# Reading a Nanobody Interface, One Mutant at a Time: A DUF2262 Domain Protein

## The target and its site

The target was a DUF2262 domain-containing protein from Betaproteobacteria; DUF marks a domain of unknown function. The sequence used may be a single domain of it.

Target sequence: MFDFLRQRRFEDSELGQFTRVRTMWFPVKTQDCLCVSMEGGKEQPSSEVVEVARRLLREPNHLVQAAESFVRSHDGAQEFIAGHGELVCDGFTVYESGKFSVEFSLTGWADAMITVPFEGSEPCAVSLGD

The binder was a nanobody, a single antibody domain that meets its target mainly through three loops, CDR1 to CDR3. Residues are numbered sequentially along each chain, not by an antibody scheme.

Starting nanobody: QVQLVETGGGLVQAGGSLRLSCAASGNIVIIYWMGWFRQAPGKQRELVAAITSSGRLIYADSVKGRFTISRDNTKGSVYLQMNSLKPEDTAVYYCAARLVTLDVEKKAYWGRGTQVTVSS

Here is the predicted structure of the unmutated complex.
Amino acid sequence: MFDFLRQRRFEDSELGQFTRVRTMWFPVKTQDCLCVSMEGGKEQPSSEVVEVARRLLREPNHLVQAAESFVRSHDGAQEFIAGHGELVCDGFTVYESGKFSVEFSLTGWADAMITVPFEGSEPCAVSLGD
Amino acid sequence: QVQLVETGGGLVQAGGSLRLSCAASGNIVIIYWMGWFRQAPGKQRELVAAITSSGRLIYADSVKGRFTISRDNTKGSVYLQMNSLKPEDTAVYYCAARLVTLDVEKKAYWGRGTQVTVSS
Repeated sequence: MFDFLRQRRFEDSELGQFTRVRTMWFPVKTQDCLCVSMEGGKEQPSSEVVEVARRLLREPNHLVQAAESFVRSHDGAQEFIAGHGELVCDGFTVYESGKFSVEFSLTGWADAMITVPFEGSEPCAVSLGD
Repeated sequence: QVQLVETGGGLVQAGGSLRLSCAASGNIVIIYWMGWFRQAPGKQRELVAAITSSGRLIYADSVKGRFTISRDNTKGSVYLQMNSLKPEDTAVYYCAARLVTLDVEKKAYWGRGTQVTVSS
């Protein structure tokens, strides 16, 4: 763990504590809930971004299921994940725009990243990277 | 530097039990999931069990009902209780985690592995 004197901290009464890594605010402790990461400036994420994060964590399951179904039906993603283990949901990313994505990883491919941006409540694309 | 260290492997007779432990250390901000993978000679590495940050448990069909994954969030540790072991469970068992450090936004890390051998 990094020395707490060197970590920037933001605390939200619903979401808990976050620290900043580059341009993103990450939750500090695992609390048996899905993780939500937020784009934000050096001091804190905007109030709009925080409110999106709160809404996502109140009822996350249908969004995660929709994103997973979208990935499994996407031709390019099917080829990307074939033979590389299980999809694991890492949680959400909320962007400064107020939009969000669902993030997945693959257990069989250490550096693979699968990002599913949403428009409203609907997945709209799949971004594949490694 | 992030390190994942496995312990608890060894030789055991069929029907026996082993408990594997893995501790993660380093400048860790968050762990998205930790789990156990195994690789037998000539086979592809396969998922055995994983536990996500939300507490979801994932098991390979071949180990359901025999293996139990658990964790200690305060220590960054994950455990695999392996009961009713079979010769087919013989493999090198690797701890793995997907996590963020203070220097890297998200990456998977792997331990060096621990040998589990189940004799008939």

Every structure here, and every verdict on binding, came from a prediction model rather than from a laboratory measurement.

The site combined strands and loops. Greasy target residues such as Phe26, Pro27 and Val88 lay among charged ones: Arg22, Asp32, Glu86 and Asp90. In the starting model, the nanobody's CDR1 covered Thr19, Pro27, Cys35 and Val88, while its CDR3 ran from Arg22 and Phe26 to Asp90 and Ala110.

Each mutant below carried two changes to the working design, the best version so far. Because they were modeled together, neither can be credited alone.

## 1. Positions 30 and 105

The first mutant had valine in place of Ile30 (CDR1) and leucine in place of Glu105 (CDR3). When the pair was modeled, the complex with the target was predicted to be stabilized, and both changes were carried forward. Ile30 had rested against the target's Pro27 and Cys35; Val30 sat against Phe26 instead. Glu105 had lain along Arg22, whereas Leu105 covered Val21, Arg22 and Phe26. Leucine's nonpolar side chain probably suited Val21 and Phe26 better than a charged one.

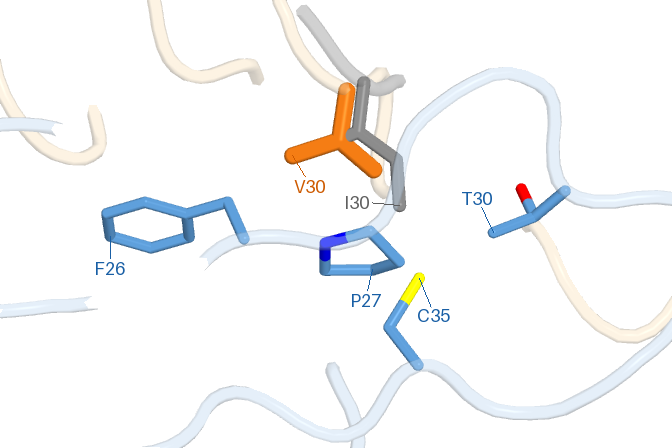
Valine in place of the binder's Ile30, with the old side chain gray, the new one orange, and the target's Phe26, Pro27, Thr30 and Cys35 blue. In every panel, a dashed line is a polar contact in that particular model; a bond that most other predictions lack is treated as absent in the text.

## 2. Positions 55 and 106

The next mutant had lysine in place of Gly55 (CDR2) and tyrosine in place of Lys106 (CDR3). On this prediction, the two changes would make binding no different, and the working design stayed as it was. Gly55 had only grazed the target's Asp32; Lys55 formed a salt bridge with it. Lys106 gave up its salt bridge with Asp90, and Tyr106 lay against Phe26 and Met113. Elsewhere, the binder's Arg71 lost its own salt bridge with Asp32. The gains and losses of charge pairing may roughly have cancelled.

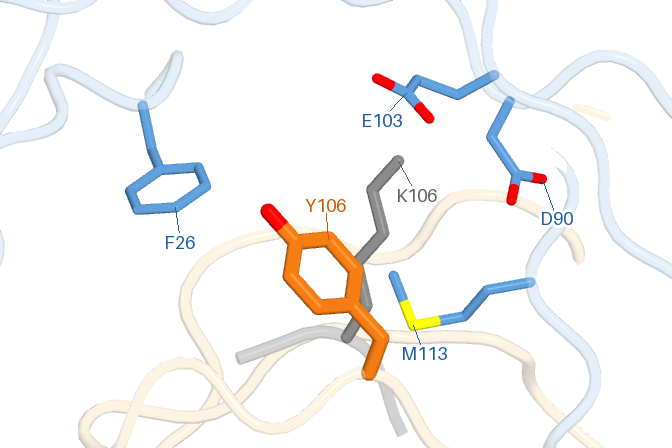
Tyrosine in place of the binder's Lys106, near the target's Phe26, Asp90, Glu103 and Met113.

## 3. Positions 33 and 101

Here glutamine took the place of Trp33 (CDR1) and phenylalanine the place of Thr101 (CDR3). Binding-wise, the variant was predicted to be severely impaired, and neither change was kept. Trp33 had covered the target's Val88 and Ala110 and hydrogen-bonded to Ser105. Gln33 kept only a hydrogen bond to the backbone of Leu106. Thr101 had touched Val21 lightly; Phe101 held no steady contact. The binder's Arg98 also lost its salt bridge with Asp90, although Arg56 gained one with Glu86. Polar glutamine was probably a poor substitute for tryptophan's broad nonpolar surface.

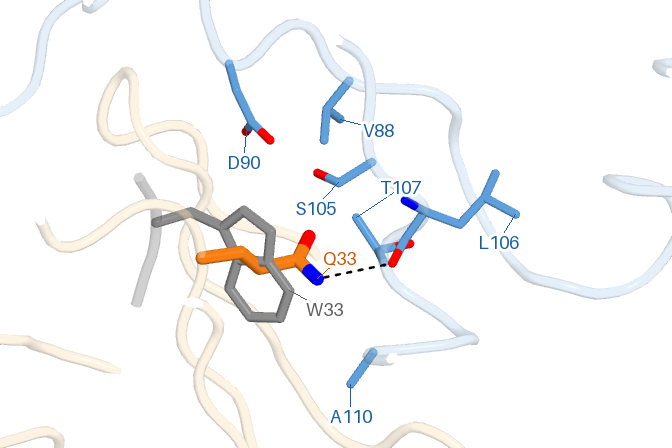
Glutamine in place of the binder's Trp33, with the target's Val88, Asp90, Ser105, Leu106, Thr107 and Ala110.

## 4. Positions 27 and 98

This mutant had serine in place of Asn27 (CDR1) and threonine in place of Arg98 (CDR3). For this pair, predicted binding to the target was lower, so the working design was unchanged. Asn27 had made only faint contact with the target's Met1 and Asp3, and Ser27 made none that lasted. Arg98 had done much more: a salt bridge with Asp90, packing against Ser105, and hydrogen bonds to the backbone of Ala110 and Ala112. Thr98 merely brushed Ser105. Threonine, short and uncharged, was presumably unable to replace that network.

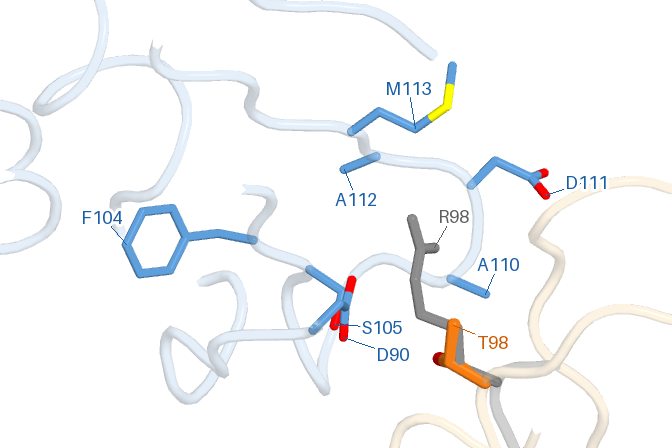
Threonine in place of the binder's Arg98, with the target's Asp90, Phe104, Ser105, Ala110, Asp111, Ala112 and Met113.

## 5. Positions 33 and 52

Position 33 was changed again, with leucine in place of Trp33, alongside alanine in place of Thr52 (CDR2). When both were modeled, the complex was predicted to be stabilized, and both entered the working design. The direct contacts did not show why: Leu33 only skimmed the target's Ser105, Leu106 and Thr107, and residue 52 touched Val88 lightly before and after. Around them, the binder's Ile58 now packed against Val88 and Arg56 formed a salt bridge with Glu86, while Arg98 lost its salt bridge with Asp90. The smaller Leu33 may have left room for Ile58 to settle on Val88.

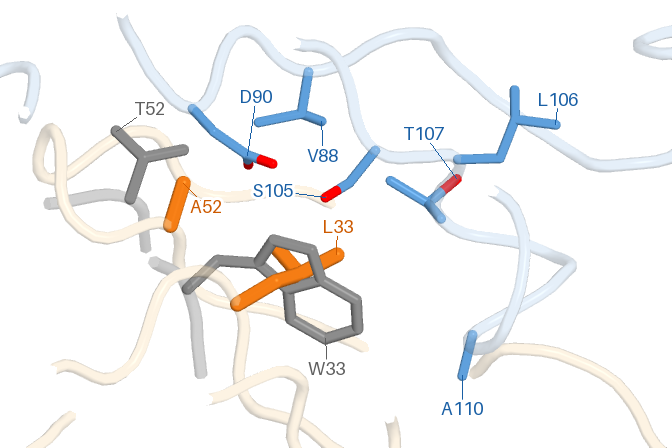
Leucine in place of the binder's Trp33 and alanine in place of Thr52, with the target's Val88, Asp90, Ser105, Leu106, Thr107 and Ala110.

## 6. Positions 98 and 101

Lysine now replaced Arg98, and serine replaced Thr101, both in CDR3. On this prediction, the changes would make binding stronger, and both were carried forward. Arg98 had hydrogen-bonded to the target's Ser105 and to the backbone of Ala110, Asp111 and Ala112. Lys98 kept the bonds to Ser105 and to the backbone of Ala112. Residue 101 touched Val21 lightly in either form. Lysine preserved the positive charge, but the contacts, fewer than before, do not explain the gain.

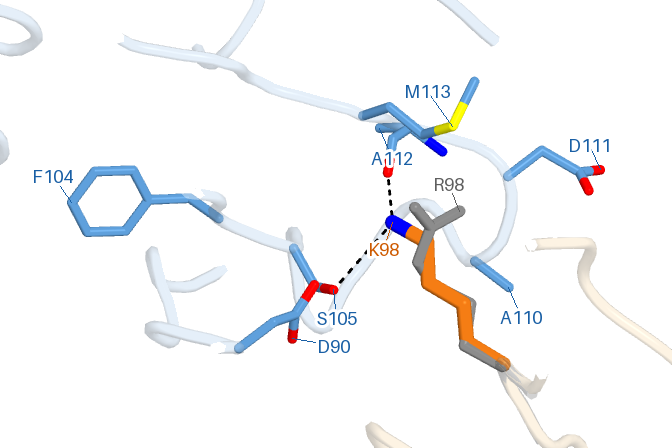
Lysine in place of the binder's Arg98, with the target's Asp90, Phe104, Ser105, Ala110, Asp111, Ala112 and Met113.

## 7. Positions 58 and 100

This mutant had arginine in place of Ile58 (CDR2) and leucine in place of Val100 (CDR3). Binding-wise, it was predicted to be far worse than the working design, which stayed as it was. Ile58 had packed against the target's Val88 and Thr107; Arg58 turned to Glu86 and formed a salt bridge. Yet the binder's Arg56 lost its own salt bridge with Glu86, as well as a hydrogen bond to the backbone of Leu87. Residue 100 stayed against Phe26 throughout. The new charge pair seems to have replaced an existing one at the cost of nonpolar packing.

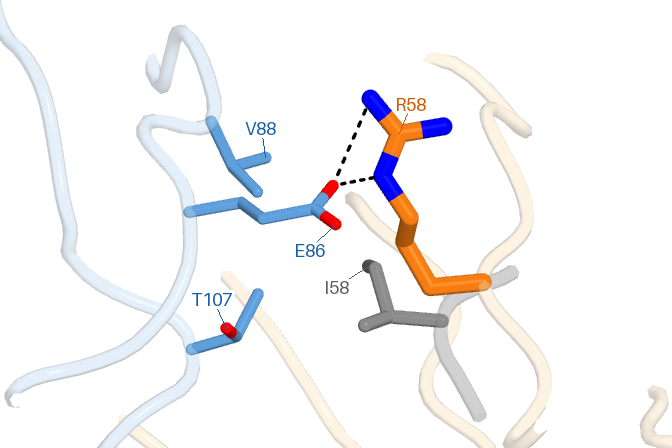
Arginine in place of the binder's Ile58, with the target's Glu86, Val88 and Thr107.

## 8. Positions 103 and 108

Two more CDR3 residues changed, with leucine in place of Asp103 and threonine in place of Ala108. For this pair, predicted binding held about steady, and neither change was adopted. Asp103 had made a hydrogen bond to the target's Arg22 through its own backbone; Leu103 only grazed that residue. Ala108 had packed against Ala110 and Asp111, with a hydrogen bond from its backbone to Asp111. Thr108 stayed against Ala110, and its side chain hydrogen-bonded to that residue's backbone. Threonine's polar group may have offset part of what was lost.

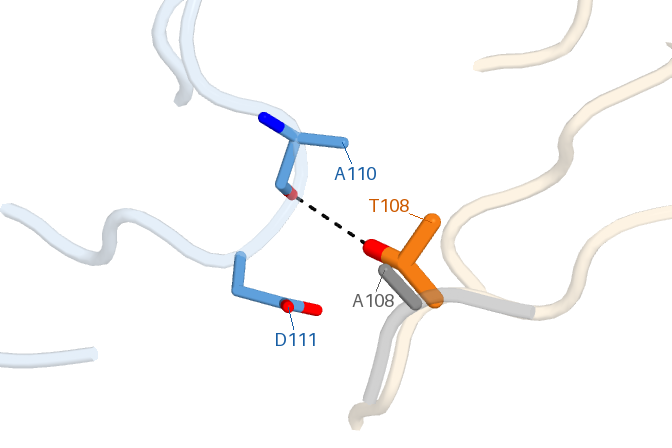
Threonine in place of the binder's Ala108, with the target's Ala110 and Asp111.

## 9. Positions 26 and 32

In CDR1, arginine replaced Gly26 and aspartate replaced Tyr32. When these changes were modeled, the complex was predicted to be strongly destabilized, and the working design was retained. Gly26 had made no steady contact with the target, but Tyr32 had packed against Cys35 and Asp90. The model could not place either new residue reliably, so no new contacts can be read. A likely factor is the loss of tyrosine's aromatic surface.

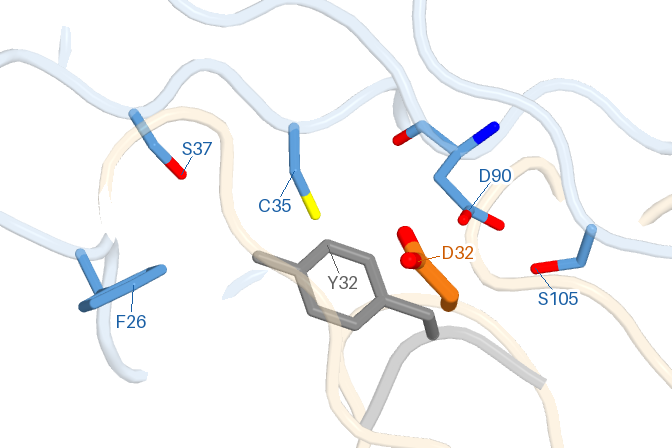
Aspartate in place of the binder's Tyr32, laid onto the earlier design's pose, with the target's Phe26, Cys35, Ser37, Asp90 and Ser105.

## 10. Positions 33 and 106

This mutant had phenylalanine in place of Leu33 and arginine in place of Lys106. On this prediction, the pair would make binding weaker, and it was not kept. Phe33 packed against the target's Thr107, where Leu33 had skimmed several residues. Lys106 had paired with Asp90 and lain against Met113; Arg106 kept Met113 but moved its salt bridge to Glu103. The binder's Ser53 also lost a backbone hydrogen bond with Asp32. Since position 106 still had a charge partner, the bulkier Phe33 may have fitted less well, though the pair cannot settle that.

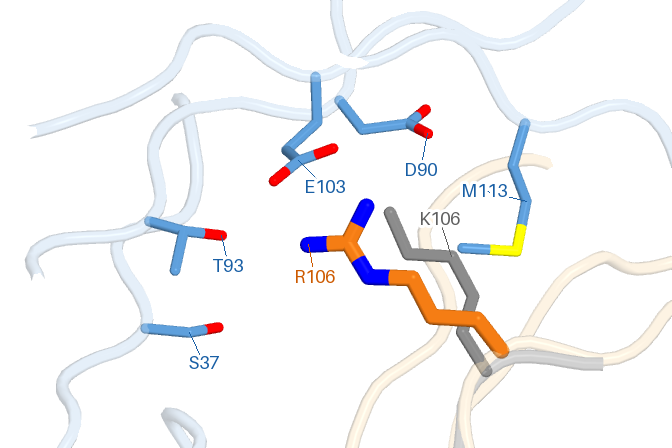
Arginine in place of the binder's Lys106, with the target's Ser37, Asp90, Thr93, Glu103 and Met113.

## 11. Positions 105 and 106

Neighboring CDR3 residues changed together, with tyrosine in place of Leu105 and aspartate in place of Lys106. Binding-wise, the variant was predicted to be impaired, and the working design stood. Tyr105 stayed against the target's Val21 and Arg22 but lost Phe26. Asp106 gave up the salt bridge with Asp90 and only brushed Met113, while the binder's Lys98 picked up a salt bridge with Asp90. A negative side chain at 106 could not pair with the like-charged Asp90, which probably contributed.

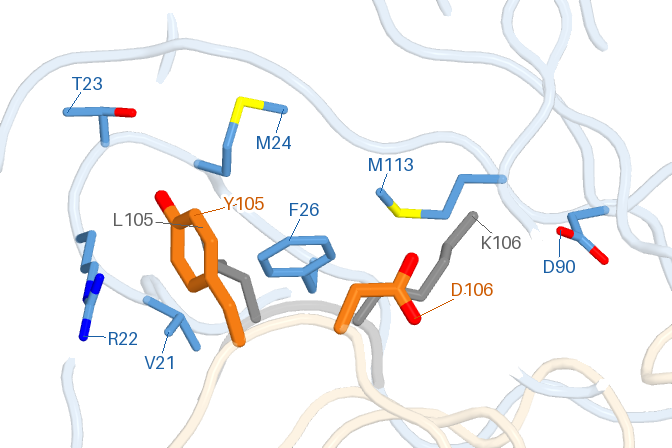
Tyrosine in place of the binder's Leu105 and aspartate in place of Lys106, with the target's Val21, Arg22, Thr23, Met24, Phe26, Asp90 and Met113.

## 12. Positions 33 and 56

Next came tyrosine in place of Leu33 and phenylalanine in place of Arg56 (CDR2). For this mutant, predicted binding to the target was lower, and neither change was carried forward. Tyr33 packed against the target's Ser105. Arg56 had held a salt bridge with Glu86 and a hydrogen bond to the backbone of Leu87, but Phe56 had no steady contact. Uncharged phenylalanine could not pair with Glu86, a plausible part of the loss.

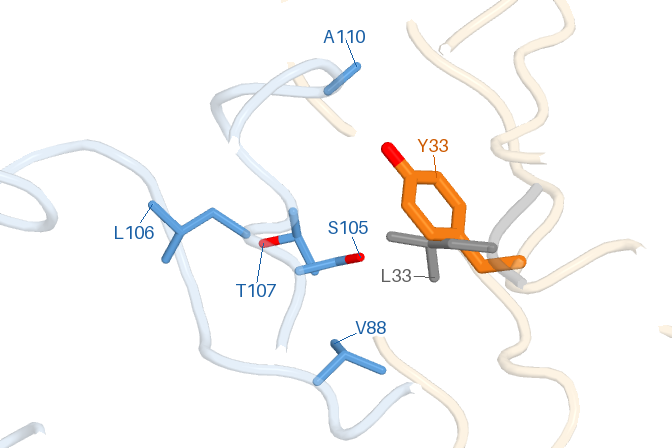
Tyrosine in place of the binder's Leu33, with the target's Val88, Ser105, Leu106, Thr107 and Ala110.

## 13. Positions 27 and 52

This mutant had isoleucine in place of Asn27 and leucine in place of Ala52. When it was modeled, the complex was predicted to be strongly destabilized, and the working design was unchanged. Asn27 had only grazed the target's Phe2, a contact Ile27 did not keep. Leu52 packed more fully against Val88 than Ala52 had. Even so, the binder's Arg71 lost its salt bridge with Asp32, and Ser53 lost a backbone hydrogen bond with Cys33. The larger Leu52 may have disturbed its surroundings.

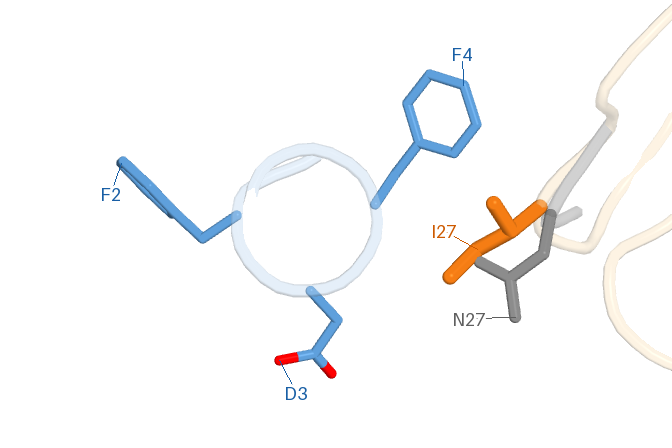
Isoleucine in place of the binder's Asn27, with the target's Phe2, Asp3 and Phe4.

## 14. Positions 58 and 102

Here phenylalanine replaced Ile58 and isoleucine replaced Leu102 (CDR3). On this prediction, the changes would make almost no difference to binding, and they were not adopted. Phe58 kept the target's Val88 and Thr107 and added Glu86. Leu102 had packed against Phe4 and Gln7, while Ile102 only touched Val21. The binder's Arg56 lost its hydrogen bond to the backbone of Leu87. Wider nonpolar contact at 58 may have balanced these losses.

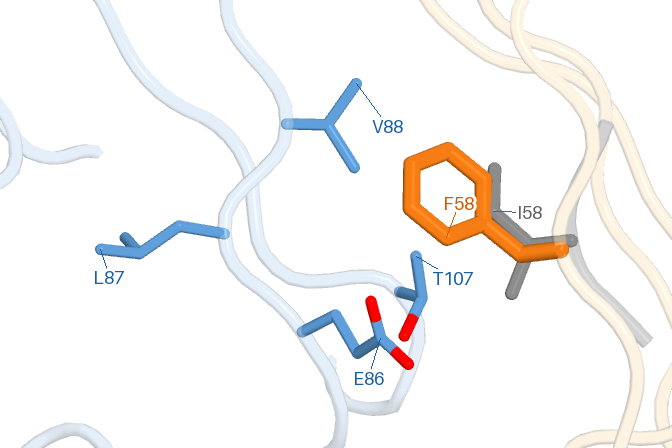
Phenylalanine in place of the binder's Ile58, with the target's Glu86, Leu87, Val88 and Thr107.

## 15. Positions 32 and 98

This mutant had arginine in place of Tyr32 and tyrosine in place of Lys98. Binding-wise, it was predicted to be far worse, and the working design was kept. Tyr32 had packed against the target's Cys35 and Asp90; Lys98 had hydrogen-bonded to Ser105 and to the backbone of Ala112. Neither replacement was placed reliably, so their contacts cannot be judged. Position 32 again lost its aromatic ring, a plausible contributor.

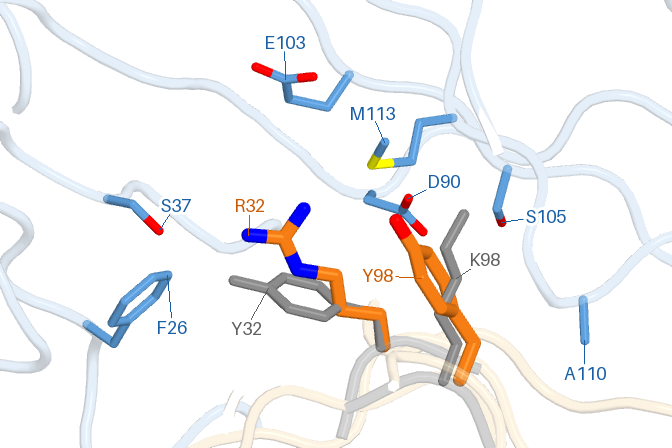
Arginine in place of the binder's Tyr32 and tyrosine in place of Lys98, with the target's Phe26, Ser37, Asp90, Glu103, Ser105, Ala110 and Met113.

## The final design

The best design overall was the mutant from section 6. It carried Val30, Leu33, Ala52, Lys98, Ser101 and Leu105, and its predicted binding was far better than that of the starting nanobody.

Final nanobody: QVQLVETGGGLVQAGGSLRLSCAASGNIVVIYLMGWFRQAPGKQRELVAAIASSGRLIYADSVKGRFTISRDNTKGSVYLQMNSLKPEDTAVYYCAAKLVSLDVLKKAYWGRGTQVTVSS

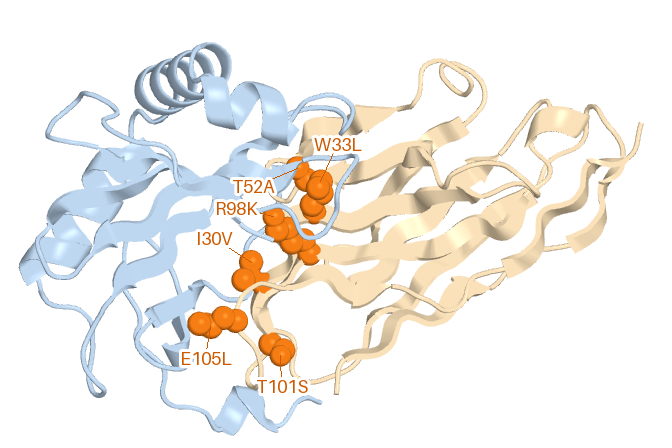
The whole final complex, with the target pale blue, the binder pale orange, and the side chains that differ from the start shown as orange spheres.

## What this target wants from a binder

The predictions favored a nonpolar CDR3 contact at binder position 105, where leucine met the target's Val21, Arg22 and Phe26. They also favored tyrosine at 32, against Cys35 and Asp90: both charged replacements fared far worse, though each had a partner change. At 58, isoleucine or phenylalanine suited Val88 and Thr107, and arginine did not.

Positive side chains appeared useful at three places: Arg56 facing Glu86, Lys106 facing Asp90, and lysine or arginine at 98 near Ser105 and Ala112. Position 106 calls for caution, since tyrosine there, paired with Lys55, was about neutral. Arginine at 106 came with a loss, so charge alone was not enough.

At 33, leucine did better than tryptophan, and glutamine, phenylalanine and tyrosine all appeared in weaker mutants. At 52, alanine looked safer than leucine. Changes at 102, 103 and 108 seemed tolerable in the pairs tried.

What the predictions advise against is a negative side chain facing Asp90, the loss of the ring at 32, and swapping nonpolar packing at 58 for charge. Every mutant carried two changes, so these lessons are leads to test one at a time, not settled rules.